# Nanobody changes at a site on N-acetylmuramic acid 6-phosphate phosphatase

A loop arginine, flanked by an aspartate and close to both ends of the chain, marks this site on N-acetylmuramic acid 6-phosphate phosphatase from Gammaproteobacteria. All structures here are predicted, and all outcomes are computed from them rather than measured.

Target: MLVIFDWDGTLIDSTGKIVGAMQAAIEGLGLPPLEDAPIQNIIGLGLPEAILKLYPHEPASVRESLRVGYSKAFVKADTVPCELYGGVETTLASLKNANMQLAVATGKSRKGLDRQLAKLGWADYFDATRCADETESKPSPLMLQQLLHELDVSVDRALMVGDTEYDLLMAKNAGMASVGVSYGAHSVAHLQTFDPVVIVDHMSELGNYVLGRL

Starting nanobody: QVQLVESGGGSVQAGGSLRLSCAASGSLSKFLALAWFRQAPGKGREGVAVIGFRVRYTDAVKGRFTISQDNAKNTLYLQMNSLKPEDTAMYYCAAESLGSKGPSLLSPEGYNYWGQGTQVTVSS

Structure prediction before any mutation:
């Protein structure tokens, strides 16, 4: 059995920092202002894809400047570490103790994920990870297919856990079962339209769902 | 150590229905996957229906068969409707308690527990 997690908004309470870093970069470039909600809605996409969604009519050079500005702002803000959501550490430990394989599928860059894993002392914690700059952005199923191949796991033995439509649609495109979390970037009502097997309000409920089948 | 015992097989005419039951000697909730397999004469054992994270069916039975479980009774069911002569086979209940690496849950590999089977015969 394999449980695959998104990172931002699923395991780590980082959505506020992401929105704040993007707003700072937008302001610093003098771009047309955006509300927080549009920015929150693109959390989970690869950064170039997210910026294209936010500013589809700006030149590619302006979008690249925004990408660079966001990366600098986020690294600066991340000197104060984000916290794991409540129940995450305990639930992941329980899954490992039950001999589950654990993986990460994230819209974050490899450098960004590795930095945060290092801060947690989790450099070797997950059996495999995939980042958006190594593969196709969500909702392409390729990230999940690569994890299944690397870990030698059939798709019907795996579960995707995420907080956005991009996670759940990626799982649906891979033919994989999914769990939504209610506390992240996208609403429960929105997540339900992508056919998750359950939506949980706390990570311990995911643990109960998976371990109750052992 | 867990025992699985199938029942509910028999003879029925085409278009008929049967309900198979699989009684477990222990809790069904401890299994990672619960499945029905079948074996026709001269054929290999094939997956029919499985409860993993999602319910799955082989194409030949979709829309006609329904797998379900009752954890209070420690019983797995297979409701078989609109039966066809090609559904004639020995039907086996199976369970997997530990996640093994391997093929699809509709493949017999990785299943740790098996019943002795119940015969289903569908006449034309």
């Amino acid at each position: 059995m394999l449980v695959i997690f998104d990172w931002d908004g699923t395991l780590i309470d980082s959505t506020g920092k992401i929105v704040g870093a993007m707003q700072a970069a937008i302001e610093g470039l003098g771009l047309p202002p955006l509300e927080d909600a549009p920015i929150q809605n693109i959390i989970g996409l690869g950064l170039p894809e997210a910026i294209l969604k936010l500013y589809p009519h700006e030149p590619a050079s302006v979008r690249e400047s925004l990408r660079v500005g966001y990366s600098k702002a986020f690294v600066k803000a991340d000197t104060v570490p984000c916290e794991l959501y409540g129940g995450v550490e305990t639930t992941l430990a329980s899954l490992k103790n039950a001999n589950m394989q654990l993986a990460v599928a994230t819209g974050k860059s490899r450098k960004g994920l590795d930095r945060q894993l290092a801060k947690l002392g989790w450099a070797d914690y997950f059996d495999a990870t995939r980042c958006a700059d190594e593969t196709e952005s969500k909702p392409s199923p390729l990230m999940l297919q690569q994890l299944l191949h690397e870990l030698d796991v059939s798709v019907d033995r795996a579960l995707m856990v995420g907080d956005t439509e991009y996670d759940l649609l990626m799982a649906k495109n891979a033919g994989m079962a999914s769990v939504g979390v209610s506390y992240g970037a996208h609403s429960v009502a929105h997540l339900q339209t992508f056919d998750p097997v359950v939506i949980v309000d706390h990570m311990s409920e995911l643990g109960n769902y998976v371990l109750g089948r052992l | 150590q867990v025992q699985l015992v199938e029942s509910g097989g028999g003879s029925v005419q085409a278009g008929g229905s049967l309900r198979l039951s699989c009684a477990a000697s222990g809790s069904l909730s401890k299994f990672l996957a619960l499945a029905w397999f079948r074996q026709a004469p001269g054929k290999g054992r094939e997956g029919v229906a499985v409860i993993g994270f999602r319910v799955r069916y082989t194409d030949a039975v979709k829309g006609r068969f329904t797998i379900s479980q009752d954890n209070a009774k420690n019983t797995l069911y297979l409701q078989m409707n609109s039966l066809k002569p090609e559904d004639t086979a020995m039907y086996y209940c199976a369970a997997e308690s530990l996640g093994s690496k391997g093929p699809s849950l509709l493949s017999p590999e990785g299943y740790n527990y098996w019943g002795q089977g119940t015969q289903v015969t569908v006449s034309s």

Numbering is sequential along each chain, and residues belong to the nanobody unless assigned to the target. Initially, CDR3 surrounds target Asp156 and Arg157, CDR2 covers target Leu159, and CDR1 meets the target's termini. Each trial modifies the template, the best design so far.

## Isoleucine in place of Leu32, lysine in place of Arg56, glycine in place of Leu105

Leu32 (CDR1) touches target Met1 and Leu214, Arg56 (CDR2) forms a salt bridge with target Asp156, and Leu105 (CDR3) lies against target Asp156 and Arg157. The variant ranks far lower and cannot be placed reliably. Removing the Leu105 side chain may cost packing and loosen CDR3.

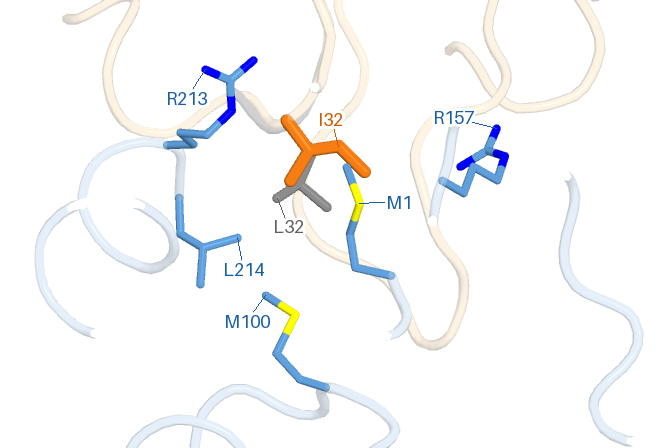
Isoleucine (orange) in place of Leu32 (gray), overlaid on the template's pose near target Met1 and Leu214 (blue). Only one of the repeated predictions is pictured each time, with dashes for its possible hydrogen bonds; the description keeps to bonds found in a majority of the models.

## Asparagine in place of Leu98, serine in place of Gly102, isoleucine in place of Pro103

In CDR3, Leu98 has no lasting contact, Gly102 grazes target Asp152, and the Pro103 backbone hydrogen-bonds to target Arg157. These changes are predicted to be helpful and enter the template. Ser102 rests on target Asp152, Ile103 keeps the backbone bond, and Asn98 stays free. Lys101 gains contacts with target Gln101 and Val153, suggesting a better-seated loop, while Arg54 shifts its hydrogen bond from target Asp195 to Gly175.

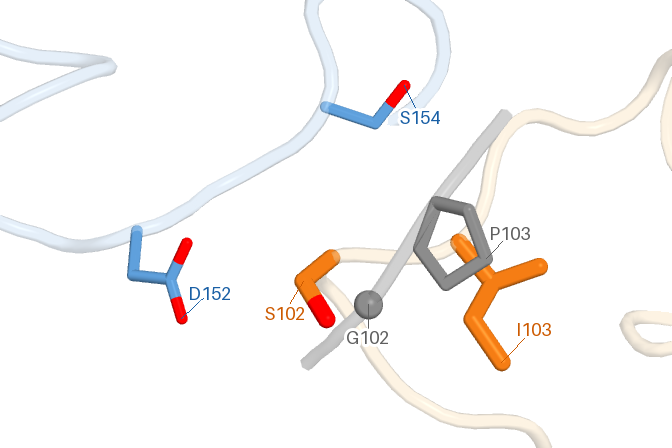
Isoleucine in place of Pro103 and serine in place of Gly102, with target Asp152 and Ser154.

## Alanine in place of Phe53, lysine in place of Arg54, arginine in place of Leu105

In CDR2, Phe53 covers target Met1, Arg157, Ala158 and Leu159, and Arg54 touches target Gly175 and Ala177. Leu105 adjoins target Arg157. The combination is computed to be strongly unfavorable. No dependable complex emerges, plausibly because alanine cannot fill the ring's space and Arg105 repels the target's arginine.

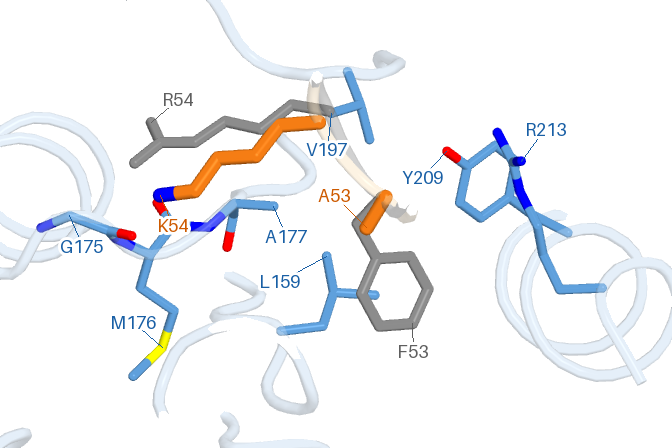
Alanine in place of Phe53 and lysine in place of Arg54, overlaid near target Leu159 and Ala177.

## Glutamate in place of Lys30 and Ser102, proline in place of Gly99

Lys30 (CDR1) brushes target Arg213 and Leu214, Gly99 (CDR3) grazes target Arg157, and Ser102 contacts target Asp152. The changes are predicted to impair binding severely, leaving the nanobody's position uncertain. Proline may distort CDR3, and Glu102 may repel the aspartate.

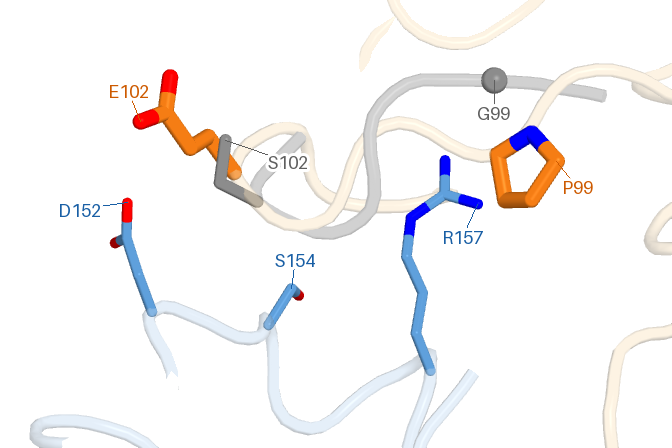
Glutamate in place of Ser102 and proline in place of Gly99, with target Asp152 and Arg157.

## Serine in place of Lys30, glutamate in place of Gly99, leucine in place of Ser102

Of these same positions, only Ser102 makes firm contact, with target Asp152. This variant also ranks far lower and lacks a reliable placement. Since leucine is neutral, bulk at 102 could explain both results, as could losing Gly99's flexibility or Lys30's charge.

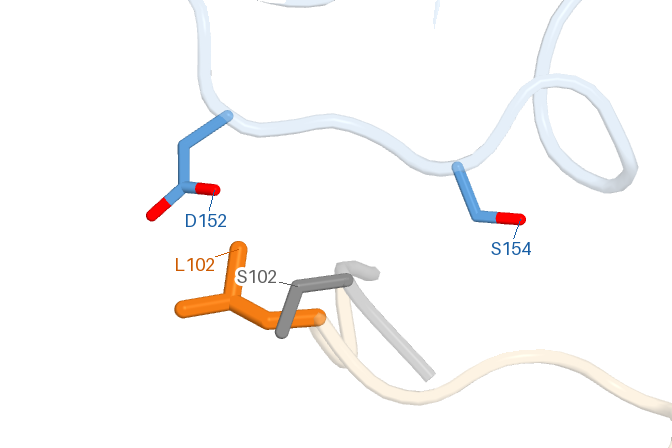
Leucine in place of Ser102, with target Asp152 and Ser154.

## Tyrosine in place of Phe53, aspartate in place of Glu96, serine in place of Gly110

Phe53 lies on target Leu159, while in CDR3 Glu96 forms a salt bridge with target Arg157 and Gly110 skims it. The set is predicted to be very damaging, and no clear arrangement results. Burying a hydroxyl on a nonpolar patch is one possible cause.

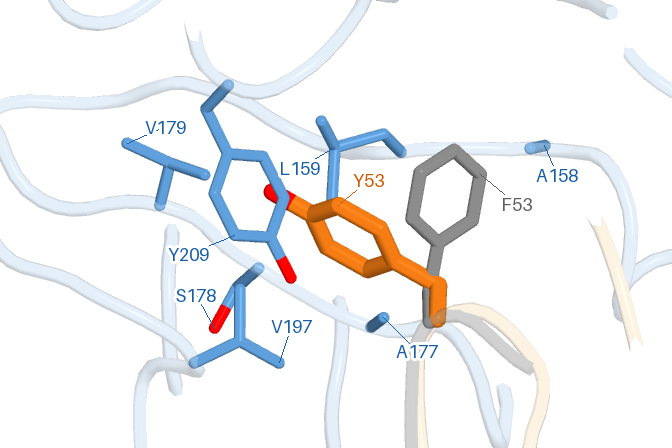
Tyrosine in place of Phe53, overlaid near target Leu159 and Tyr209.

## Tyrosine in place of Leu32, glutamine in place of Ser100, arginine in place of Lys101

Leu32 contacts target Met1 and Arg213, the Ser100 backbone bonds to target Arg157, and Lys101 reaches target Gln101, Leu151, Val153 and Ser154. The variant ranks higher and becomes the template. Tyr32 gives up the backbone bond with target Arg213 but spans target Met1 and Met100 and hydrogen-bonds to the backbone of target Ala98. Gln100 keeps the backbone bond, and Arg101 lies along target Gln101. Aromatic rings pair well with methionine, which may contribute.

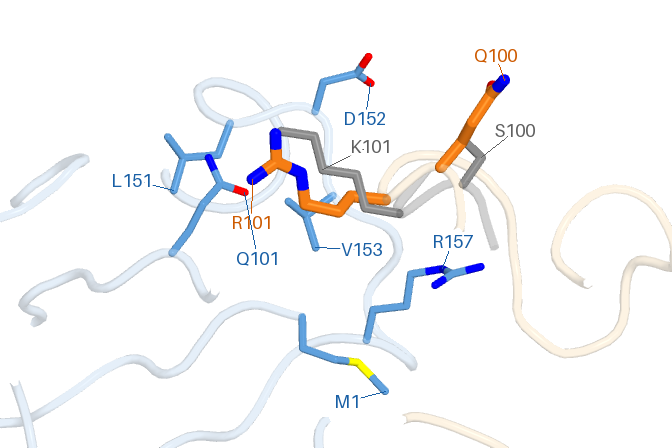
Arginine in place of Lys101 and glutamine in place of Ser100, with target Gln101 and Arg157.

## Valine in place of Tyr32, proline in place of Arg54, glutamine in place of Arg56

Tyr32 covers those target methionines, Arg54 touches target Ala177, and Arg56 pairs with target Asp156. The computed effect is highly unfavorable, with no trustworthy pose. Valine is probably too short to reach both methionines, and proline may strain CDR2.

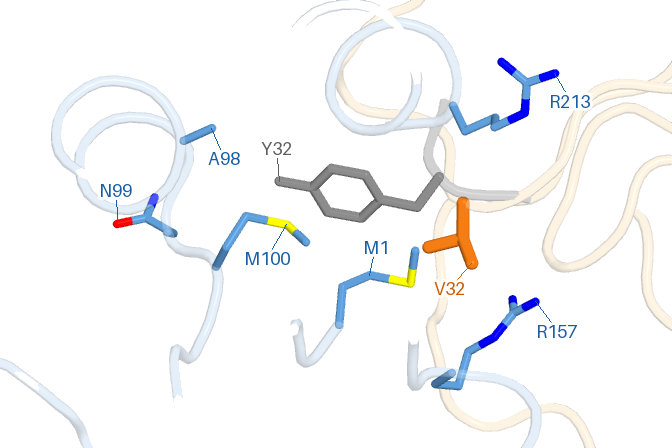
Valine in place of Tyr32, with target Met1 and Met100.

## Phenylalanine in place of Tyr32, asparagine in place of Ser104, glutamine in place of Gly110

Hydrogen bonds link Tyr32 to target Ala98, Ser104 (CDR3) to target Asp156, and the Gly110 backbone to target Arg157. The changes are predicted to be very harmful. The complex is poorly defined, perhaps because Phe32 lacks the hydroxyl and larger residues crowd CDR3.

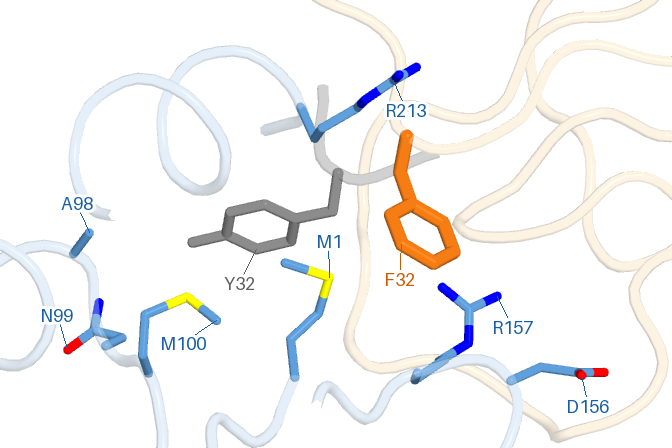
Phenylalanine in place of Tyr32, with target Ala98 and Met100.

## Glutamate in place of Ser29 and Arg101, serine in place of Arg56

Ser29 (CDR1) brushes target Leu211 and Gly212, Arg56 pairs with target Asp156, and Arg101 bonds to target Gln101 and Ser154. The set is predicted to be tolerated, ranking about level, so the template stays. Glu29 gains a backbone bond with target Leu214, and Glu101 engages target Met1 while retaining the backbone bond with target Ser154. These gains may offset losing Arg56's salt bridge and Tyr32's contacts with target Ala98 and Met100.

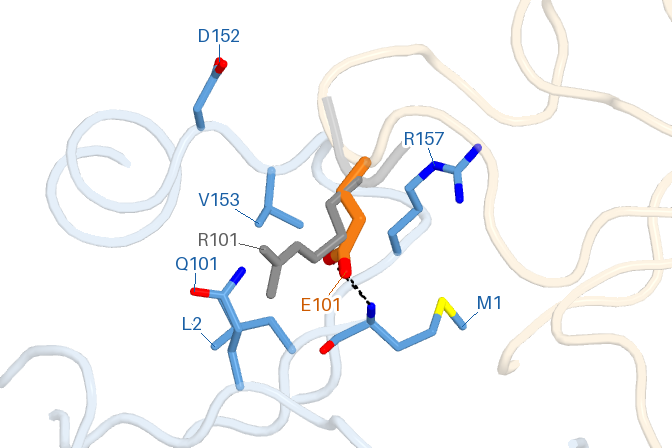
Glutamate in place of Arg101, with target Met1 and Gln101.

## Threonine in place of Ser104, arginine in place of Leu105, aspartate in place of Gly110

All three original residues hold target Asp156 or Arg157. The variant ranks far below the template and has no settled orientation. Added branching and charge may disrupt the fit around this pair.

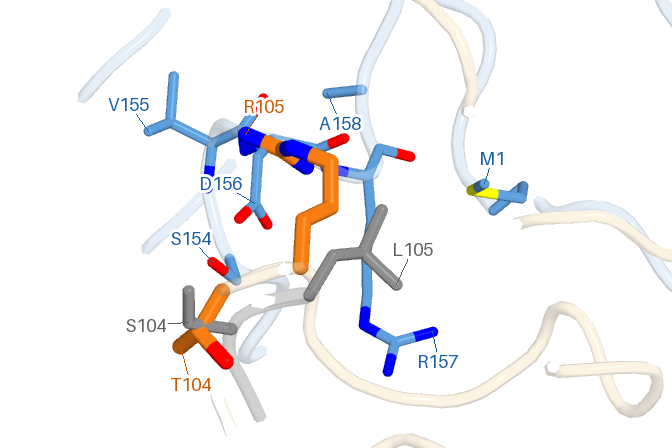
Arginine in place of Leu105 and threonine in place of Ser104, overlaid near target Asp156 and Arg157.

## Proline in place of Arg54, tyrosine in place of Ser102, phenylalanine in place of Leu105

The original residues lie against target Ala177, Asp152 and Asp156, respectively. Their replacement is predicted to impair binding greatly. Contacts cannot be assigned reliably, but the rings may be too bulky, or proline too restrictive.

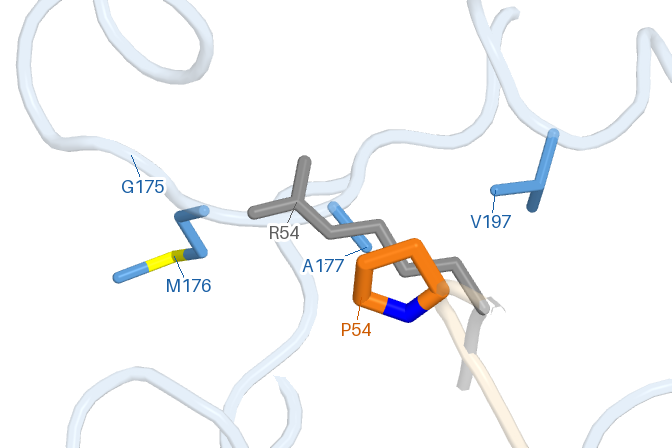
Proline in place of Arg54, overlaid near target Gly175 and Ala177.

## Aspartate in place of Glu96, alanine in place of Gly110

The Glu96 side chain and Gly110 backbone both hold target Arg157. The variant ranks lower. Asp96 preserves the salt bridge, but Ala110 loses the backbone bond and Tyr32 leaves target Ala98 and Met100. Geometry around the arginine therefore seems to matter alongside charge.

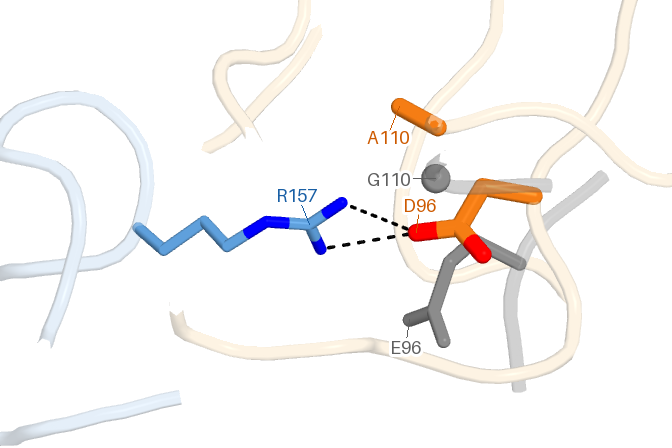
Aspartate in place of Glu96 and alanine in place of Gly110, with target Arg157.

## Lysine in place of Arg101, glycine in place of Ser102

Arg101 contacts target Gln101 and Ser154, and Ser102 shares a backbone bond with target Asp152. Restoring the starting residues is computed to be strongly unfavorable and yields no convincing pose. Glycine may loosen the loop, though the contacts do not explain so large a drop.

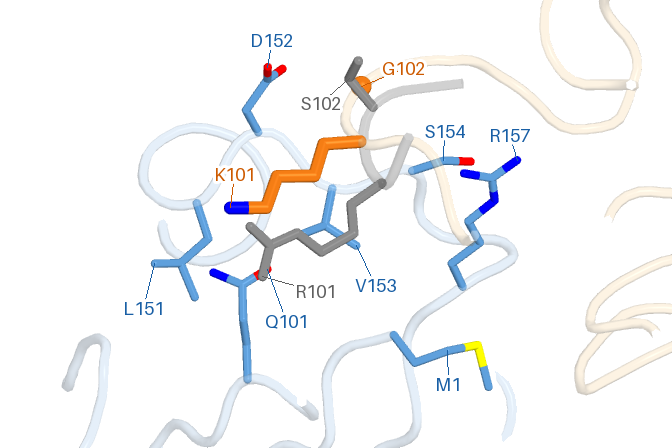
Lysine in place of Arg101 and glycine in place of Ser102, with target Gln101 and Asp152.

## Tryptophan in place of Phe31, proline in place of Tyr32, alanine in place of Phe53

The Phe31 backbone (CDR1) bonds to target Arg213, while Tyr32 and Phe53 share target Met1. Predicted to be severely damaging, the changes leave the interface undefined. Losing both rings around the methionine is a likely reason.

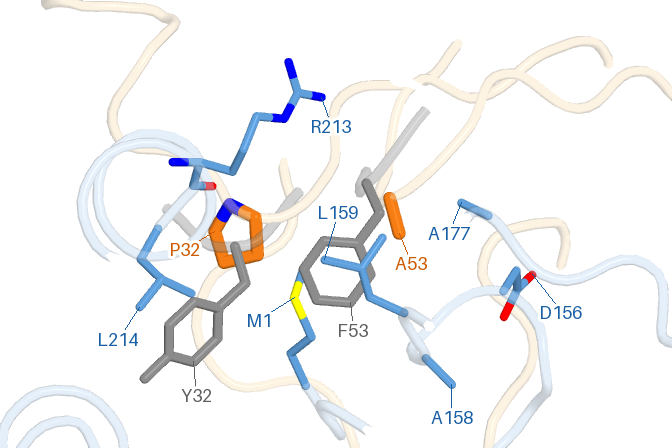
Alanine in place of Phe53 and proline in place of Tyr32, overlaid near target Met1 and Leu159.

## Proline in place of Leu28, serine in place of Arg54

Leu28 (CDR1) makes no persistent contact, and Arg54 touches target Gly175 and Ala177. The pair is predicted to be advantageous and joins the template. Pro28 stays off the target, and Ser54 only skims target Ala177 and Val197. However, Phe31 and Leu34 now meet target Leu214, and Gly52 regains a backbone bond to target Arg213, suggesting an indirect benefit through loop positioning.

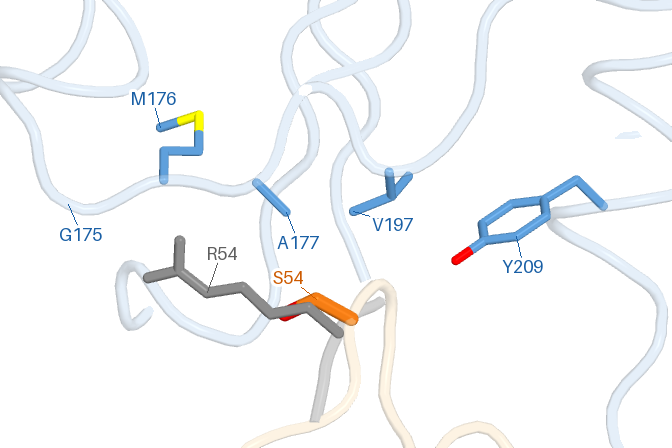
Serine in place of Arg54, with target Ala177 and Val197.

## Tyrosine in place of Phe53, glycine in place of Ser102, threonine in place of Leu105

Phe53 covers target Met1, Leu159 and Val210, Ser102 touches target Asp152, and Leu105 adjoins target Asp156 and Arg157. The variant ranks far lower, without a credible placement. Added polarity at two packing positions may be responsible.

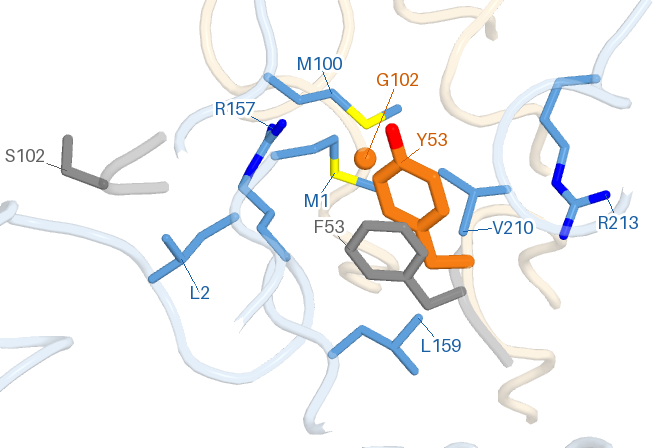
Tyrosine in place of Phe53 and glycine in place of Ser102, overlaid near target Met1 and Leu159.

## The resulting design

The best design carries Pro28, Tyr32, Ser54, Asn98, Gln100, Arg101, Ser102 and Ile103. It ranks far higher than the start, and its interface is predicted with moderate confidence.

Final nanobody: QVQLVESGGGSVQAGGSLRLSCAASGSPSKFYALAWFRQAPGKGREGVAVIGFSVRYTDAVKGRFTISQDNAKNTLYLQMNSLKPEDTAMYYCAAESNGQRSISLLSPEGYNYWGQGTQVTVSS

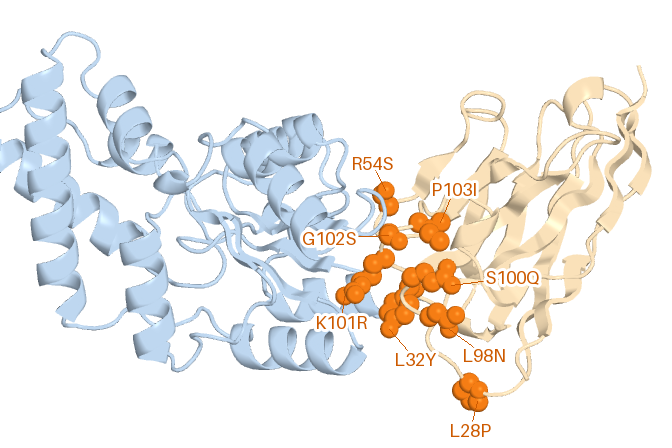
The final complex, with the target pale blue, the nanobody pale orange and changed side chains as orange spheres.

## What the predictions favor

Because changes always come in groups, preferences at single positions are inferences. The predictions favor enclosing target Asp156 and Arg157 with acidic Glu96, small polar Ser104, aliphatic Leu105 and the Gly110 backbone. They also favor aromatic residues around target Met1, with Tyr32 reaching target Met100 and Phe53 covering target Leu159, and a compact serine at 102 against target Asp152.

Positions 56 and 101 appear more permissive, and serine can serve at 54. The changes to avoid are losing either ring, adding a hydroxyl at 53, placing proline at 54, putting bulk or glycine at 102, and replacing Gly99, Leu105 or Gly110.